The starting design is an antibody Fv with no reliably predicted position on its target, the cytotoxic translational repressor of a toxin-antitoxin stability system from Hoeflea. All structures and binding outcomes here are computed, not measured.

The target: MTWAVSFTKSARKQFSKLNPTDRSRVLKFLHERVVPHPDPRLLAKRLQGKTEELWRFRVGDLRIIVQISEGLMTIVVIEIGHRREIYR

The starting design: VH: EVQLVQSGAEVKKPGASVKVSCKASGYTFTVDATHWVRQAPGQGLEWIGGIDLAFGQAFYRRKFQGRVTMTADTSTSTVYMELSSLRSEDTAVYYCAREYEYDDKYTDYWGQGTLVTVSS VL: DVQVTQSPSSLSASVGDRVTITCRSSQSLLDSDGKSYLSWYLHKPGKAPQLLIYEASTRASGVPDRFSGSGSGTDFTLTISSLQPEDFATYYCQQDRNIMLTFGQGTKVEIK

Here is the predicted structure of the unmutated complex.
Amino acid sequence: MTWAVSFTKSARKQFSKLNPTDRSRVLKFLHERVVPHPDPRLLAKRLQGKTEELWRFRVGDLRIIVQISEGLMTIVVIEIGHRREIYR
Amino acid sequence: EVQLVQSGAEVKKPGASVKVSCKASGYTFTVDATHWVRQAPGQGLEWIGGIDLAFGQAFYRRKFQGRVTMTADTSTSTVYMELSSLRSEDTAVYYCAREYEYDDKYTDYWGQGTLVTVSS
Amino acid sequence: DVQVTQSPSSLSASVGDRVTITCRSSQSLLDSDGKSYLSWYLHKPGKAPQLLIYEASTRASGVPDRFSGSGSGTDFTLTISSLQPEDFATYYCQQDRNIMLTFGQGTKVEIK
């Protein structure tokens, strides 16, 4: 059982700006933990107060915001950032 | 300095398959995609599909689902597109294109094109 | 799928004319970073497409400043302020908000 993972354009830009270690950690997490997981929502926290159903993975200091489509078995990465970034 | 070089022109009969290669002279550790776009005579540009190099996953335009396969060989920096069950309307120039972003500037690179002719 | 539709399909113009081409997307191309992911390409027979504008309004490197893009969300415009002989070509808008790309049907700009 495997999940498809893709990135929005903005998420690709955020990923490219990460240092090499953090890029490797993100890819490793997605490839090894998320893709083979029977239900990746169990690795995530559902975000509240959004019009869309969004989920958050945590990888060290990094947060990965995704949309999860169980019917399509697809995860779309929307945003990647450090937890210290302020969201106002 | 990034250059995409495609395999040469092909002549095929209806019902056959064609596999076109696209080799990059540069590479990045990235989630950027490589896309295949074609133009048939007298027609506009048509996106066929793309492949995410980071995960090796391909996404295809619905009309090509079941007839197209895209694969990547990261060790040779080469992407392949195979189109099966060819018809005369598949006659076109096939381009690969790769997205690239650096220093907050976006660009893309296009291969030289591969003419595929499907005729009896 | 996200559809993008261009207008007009073709036009005739003279060197020095101002040319305007529009593109409408069936869905918003605005992403979480506040940018709209709509590109414009120039395409001549026998050559690969050439990127002119990305992110709706940003001119690609080496593209003359007579080319400008505007718009956000679903409605976009390419303007050529003073048409040059080398600008007679077919122009395409293209959404690239994610991996699933879509080209408009093209606008052929012909010499009058």

Residues are numbered sequentially along each chain, not by an antibody scheme. Binder residues carry VH or VL, and unprefixed residues belong to the target.

What do VH D52K + VH E99D do? The predicted effect is negative. One reverses a charge in CDR-H2 and the other shortens an acid in CDR-H3, but with no dependable pose before or after, contacts cannot explain the result.

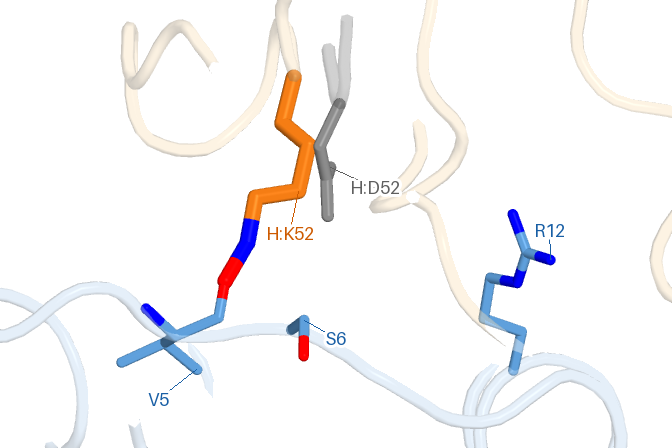
VH D52K, with the old side chain in gray, the new one in orange, and target V5, S6 and R12 in blue. Dashes in these pictures mark polar contacts in a single prediction; the discussion ignores those that don't recur across predictions.

How about VH A33Q, in CDR-H1? Predicted binding stays about the same. The glutamine hydrogen-bonds to S6, R12 and the backbone of F7, and lies against R12, yet these contacts bring no clear advantage. The starting design stays.

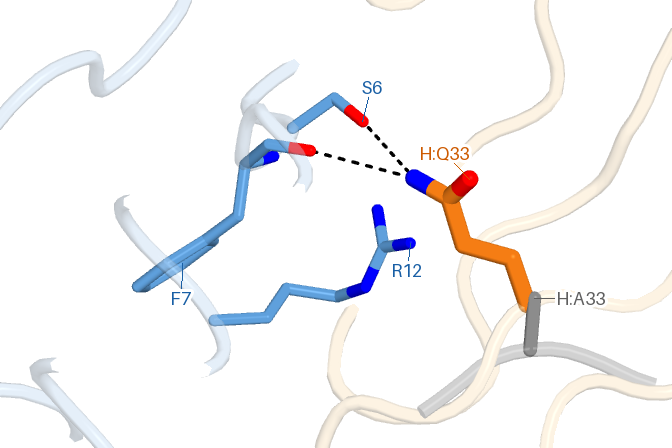
VH A33Q with target S6, F7 and R12.

Does the nearby VH V31L make a difference? It is predicted to be harmless, but no more. The larger leucine rests against F15, a hydrophobic contact that does not earn it a place.

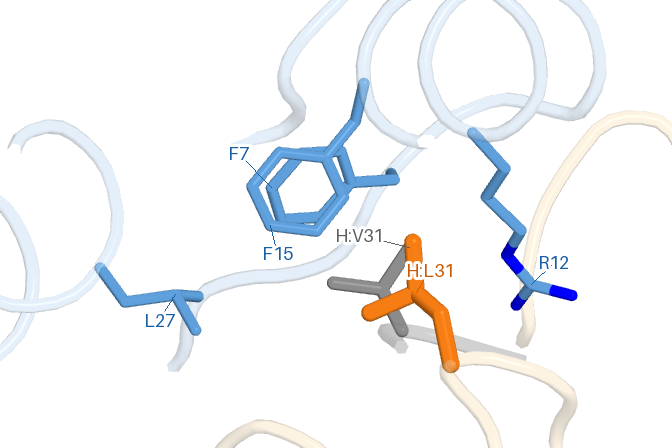
VH V31L with target F7, R12, F15 and L27.

What happens with VH D32N + VL D33N? This design is predicted to bind worse. Each chain's first CDR trades an acid for a neutral amide, and the pose remains too uncertain to say which matters.

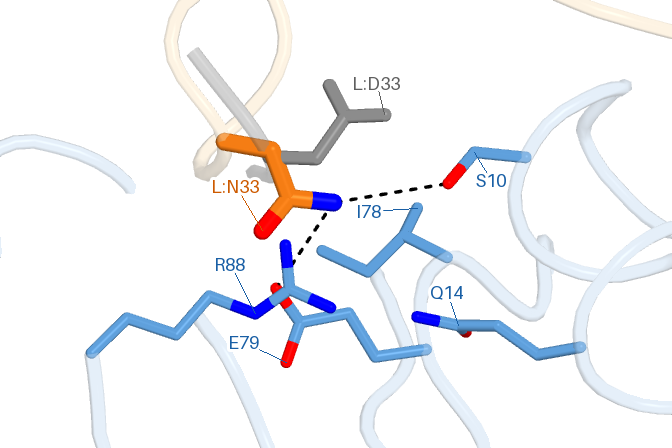
VL D33N with target S10, Q14, I78, E79 and R88, the old binder overlaid on the new pose.

And VL D31Y, in CDR-L1? It is expected to hurt. A bulky ring replaces a small acid, again without a trustworthy pose to interpret.

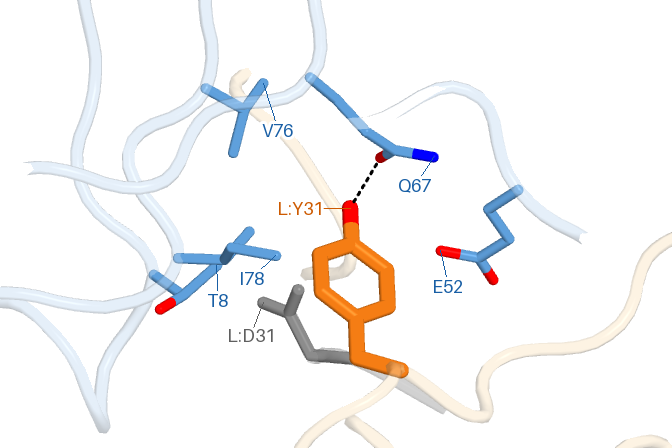
VL D31Y with target T8, E52, Q67, V76 and I78, the old binder overlaid on the new pose.

What does VH F55L do in CDR-H2? The predicted effect is positive, making this the best design so far. Where the phenylalanine version had no settled pose, leucine nestles against V5 and F7 and makes a backbone hydrogen bond with target H31. A smaller, more flexible side chain may fit this hydrophobic patch more easily.

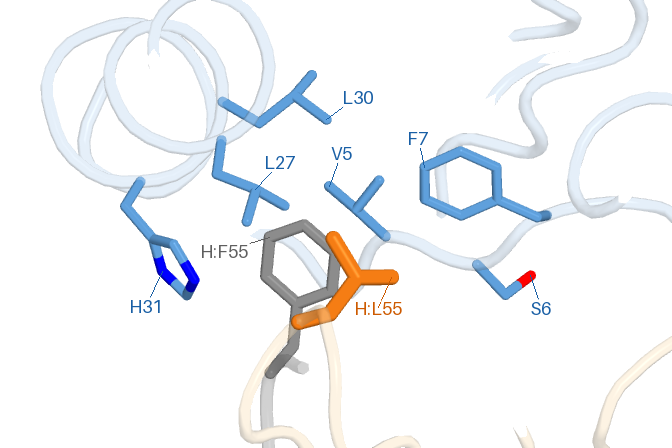
VH F55L with target V5, S6, F7, L27, L30 and H31.

With that leucine in place, how does VH D52Q fare? Predicted binding is about unchanged, so the aspartate stays. Its salt bridge with R12 gives way to glancing contacts with V5, F7 and R12, which leaves the lack of a penalty unexplained.

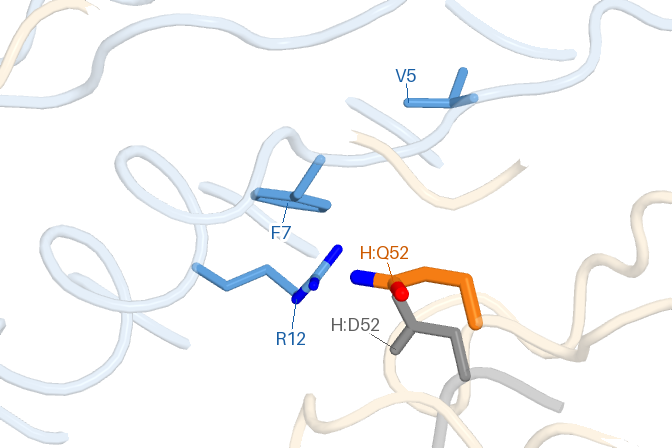
VH D52Q with target V5, F7 and R12.

What about VH Q57F + VL D33L? Together they are predicted to be harmful. Beforehand, VH Q57 in CDR-H2 grazes W3, A4, V5 and V35, while VL D33 sits against S10. With both made hydrophobic, the pose becomes uncertain, and neither mutation can be blamed alone.

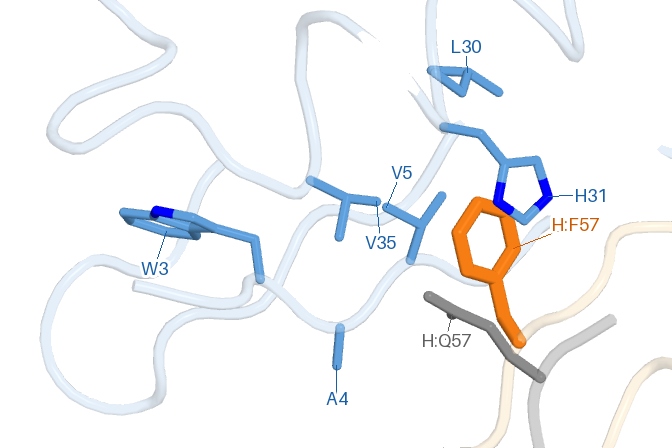
VH Q57F with target W3, A4, V5, L30, H31 and V35.

How does VL N98I, in CDR-L3, play out? The design is predicted to bind far better and becomes the best so far. Asparagine only brushes F7 and T8, and isoleucine extends that light touch to S6 and V76. Next door, VL I99 gains a backbone-to-backbone hydrogen bond with F7. The branched side chain may favor an extended loop shape that pairs with the target's strand.

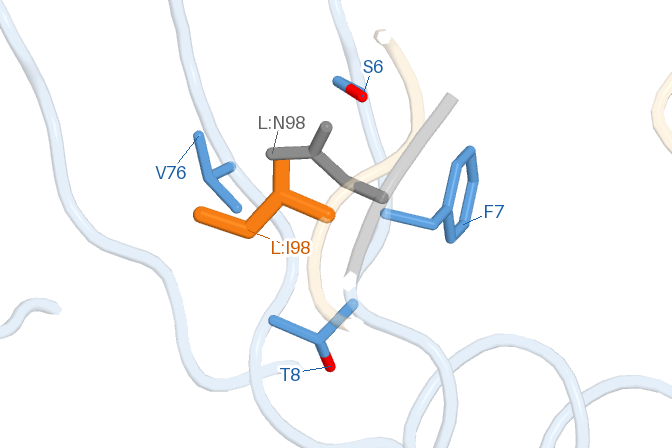
VL N98I with target S6, F7, T8 and V76.

What comes of VH F29I + VH E101Y? The pair is expected to help, and both are carried forward. VH position 29, in CDR-H1, has no lasting target contact either way. In CDR-H3, a glutamate that skims K13 becomes a tyrosine lying against K9 and R12, and VH D103 gains salt bridges with K13 and K17. Aromatic rings suit the long side chains of lysine and arginine, though this design alone cannot divide the credit.

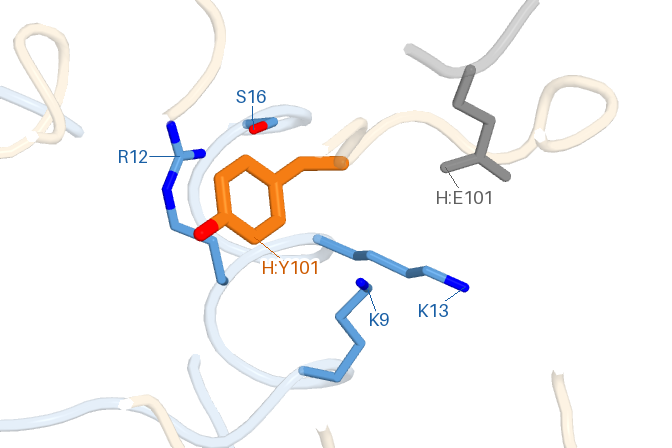
VH E101Y with target K9, R12, K13 and S16, the old binder overlaid on the new pose.

Does VH V31Y change anything? The predicted effect is neutral, and valine stays. Both residues hydrogen-bond to R12 through the backbone, which may explain the tolerance. The VH D103 salt bridges and the packing of VL I98 against V76 disappear at no evident net cost.

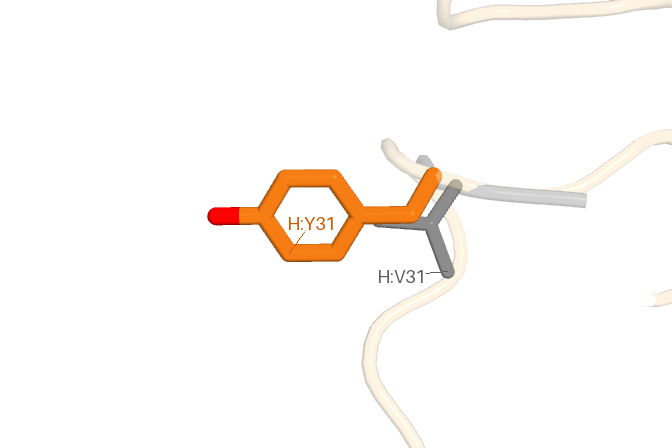
VH V31Y, with no target residue close enough to draw.

What about VH Y102Q, in CDR-H3? It is predicted to bind about as well and is not adopted. Tyrosine only grazes K13 and S16, and glutamine makes no consistent contact, so the position seems peripheral. Elsewhere, VL Y37 settles against K13 while VL I98 loses its packing with V76.

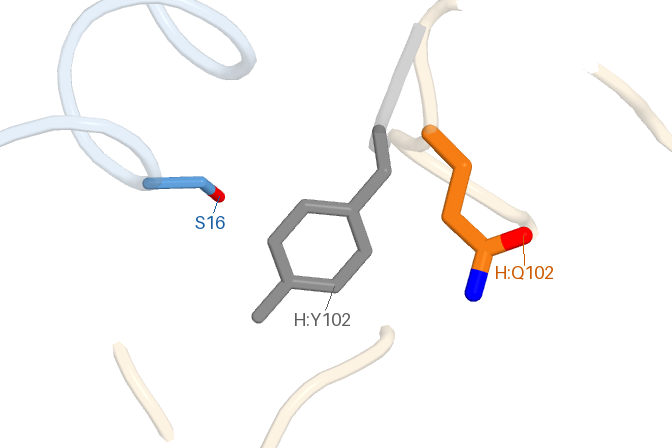
VH Y102Q with target S16.

What if VH Y101E restores the original glutamate? The predicted effect is negative. Packing against K9 and R12 vanishes, as do the VH D103 salt bridges, and the glutamate finds no stable partner despite the basic surface. Because VH I29 remains, this isolates the tyrosine as a contributor, and it stays.

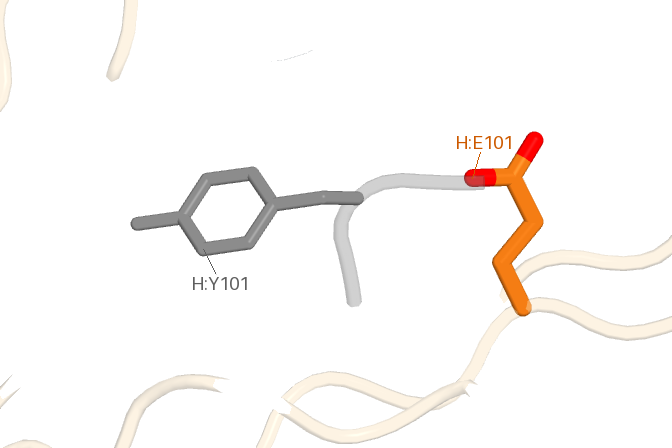
VH Y101E, the old binder overlaid on the new pose, with no target residue close enough to draw.

How does VH D52I fare? It is expected to hurt. Isoleucine lies against R12 but cannot keep the salt bridge. VH V31 loses its hydrogen bond to R12, VH F59 loses its packing with S6, and VH Y101 trades R12 for contact with K13 and a hydrogen bond to K9. VH E99 picks up a salt bridge with R12, apparently without making up the difference.

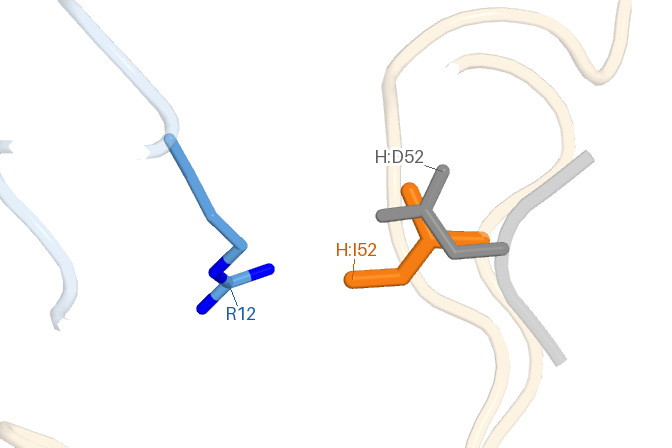
VH D52I with target R12.

And VL D96R, in CDR-L3? This design is predicted to bind worse. A salt bridge with K9 turns into positive charges side by side, so repulsion is a likely cause. VH Y101 also slips off R12, and the VH D103 salt bridges are lost.

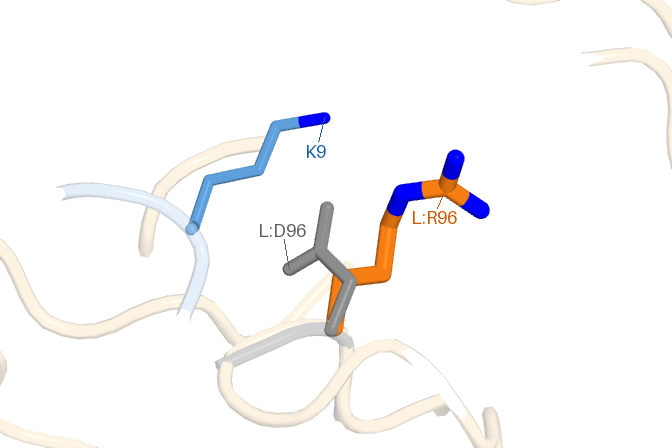
VL D96R with target K9.

What does VH D52Q do on the current best design? This time the predicted effect is strongly negative. Glutamine gives up the R12 salt bridge to lean on F7 and hydrogen-bond to the V5 backbone, and the binder shifts. VH L55 loses its packing with R12 and F15, VH V31 swaps its R12 hydrogen bond for contact with F7 and F15, and VH A54 meets L27. The same mutation was neutral earlier, suggesting that the interface has come to depend on this aspartate.

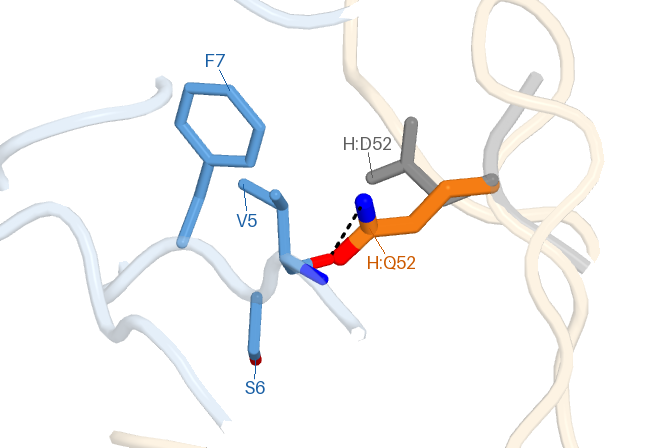
VH D52Q with target V5, S6 and F7, the old binder overlaid on the new pose.

The best design overall carries VH F29I + VH F55L + VH E101Y + VL N98I. It is predicted to bind far better than the start, with a confidently modelled interface.

Its sequence: VH: EVQLVQSGAEVKKPGASVKVSCKASGYTITVDATHWVRQAPGQGLEWIGGIDLALGQAFYRRKFQGRVTMTADTSTSTVYMELSSLRSEDTAVYYCAREYYYDDKYTDYWGQGTLVTVSS VL: DVQVTQSPSSLSASVGDRVTITCRSSQSLLDSDGKSYLSWYLHKPGKAPQLLIYEASTRASGVPDRFSGSGSGTDFTLTISSLQPEDFATYYCQQDRIIMLTFGQGTKVEIK

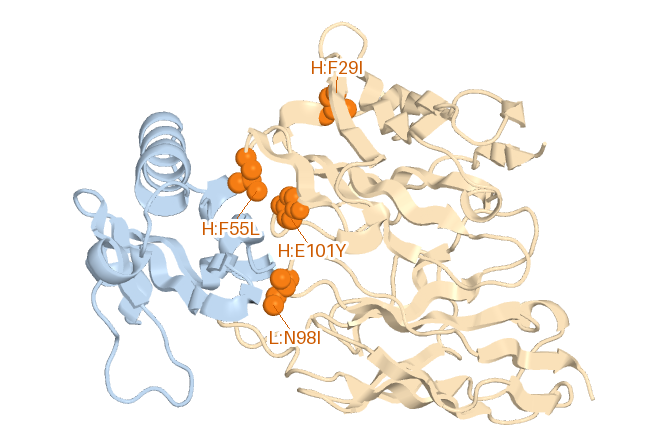
The final complex, with the target pale blue, the binder pale orange, and side chains that differ from the start as orange spheres.

So what does this target want? The predictions favor acids facing its basic helix, above all VH D52 opposite R12 and VL D96 opposite K9. VH E99 also pairs with K9, VL E55 with K13, and VH D103 with K13 and K17, although the VH D103 bridges can go without a predicted penalty. Charge is not the whole story, since VH position 101 does better with a tyrosine against K9 and R12 than with another acid.

Beside the helix, the predictions favor leucine over phenylalanine at VH position 55, nestled among F7, R12 and F15. They also favor isoleucine at VL position 98, next to V76, with its neighbors VL R97 and VL I99 bonding backbone to backbone with K9 and F7. CDR-L1 adds polar contacts around S10.

VH positions 31 and 102 tolerate the replacements tried, and the value of VH I29 is unresolved. The predictions argue against removing the charge at VH D52, putting a positive side chain opposite K9, or assuming that a mutation harmless in one design will stay harmless in the next.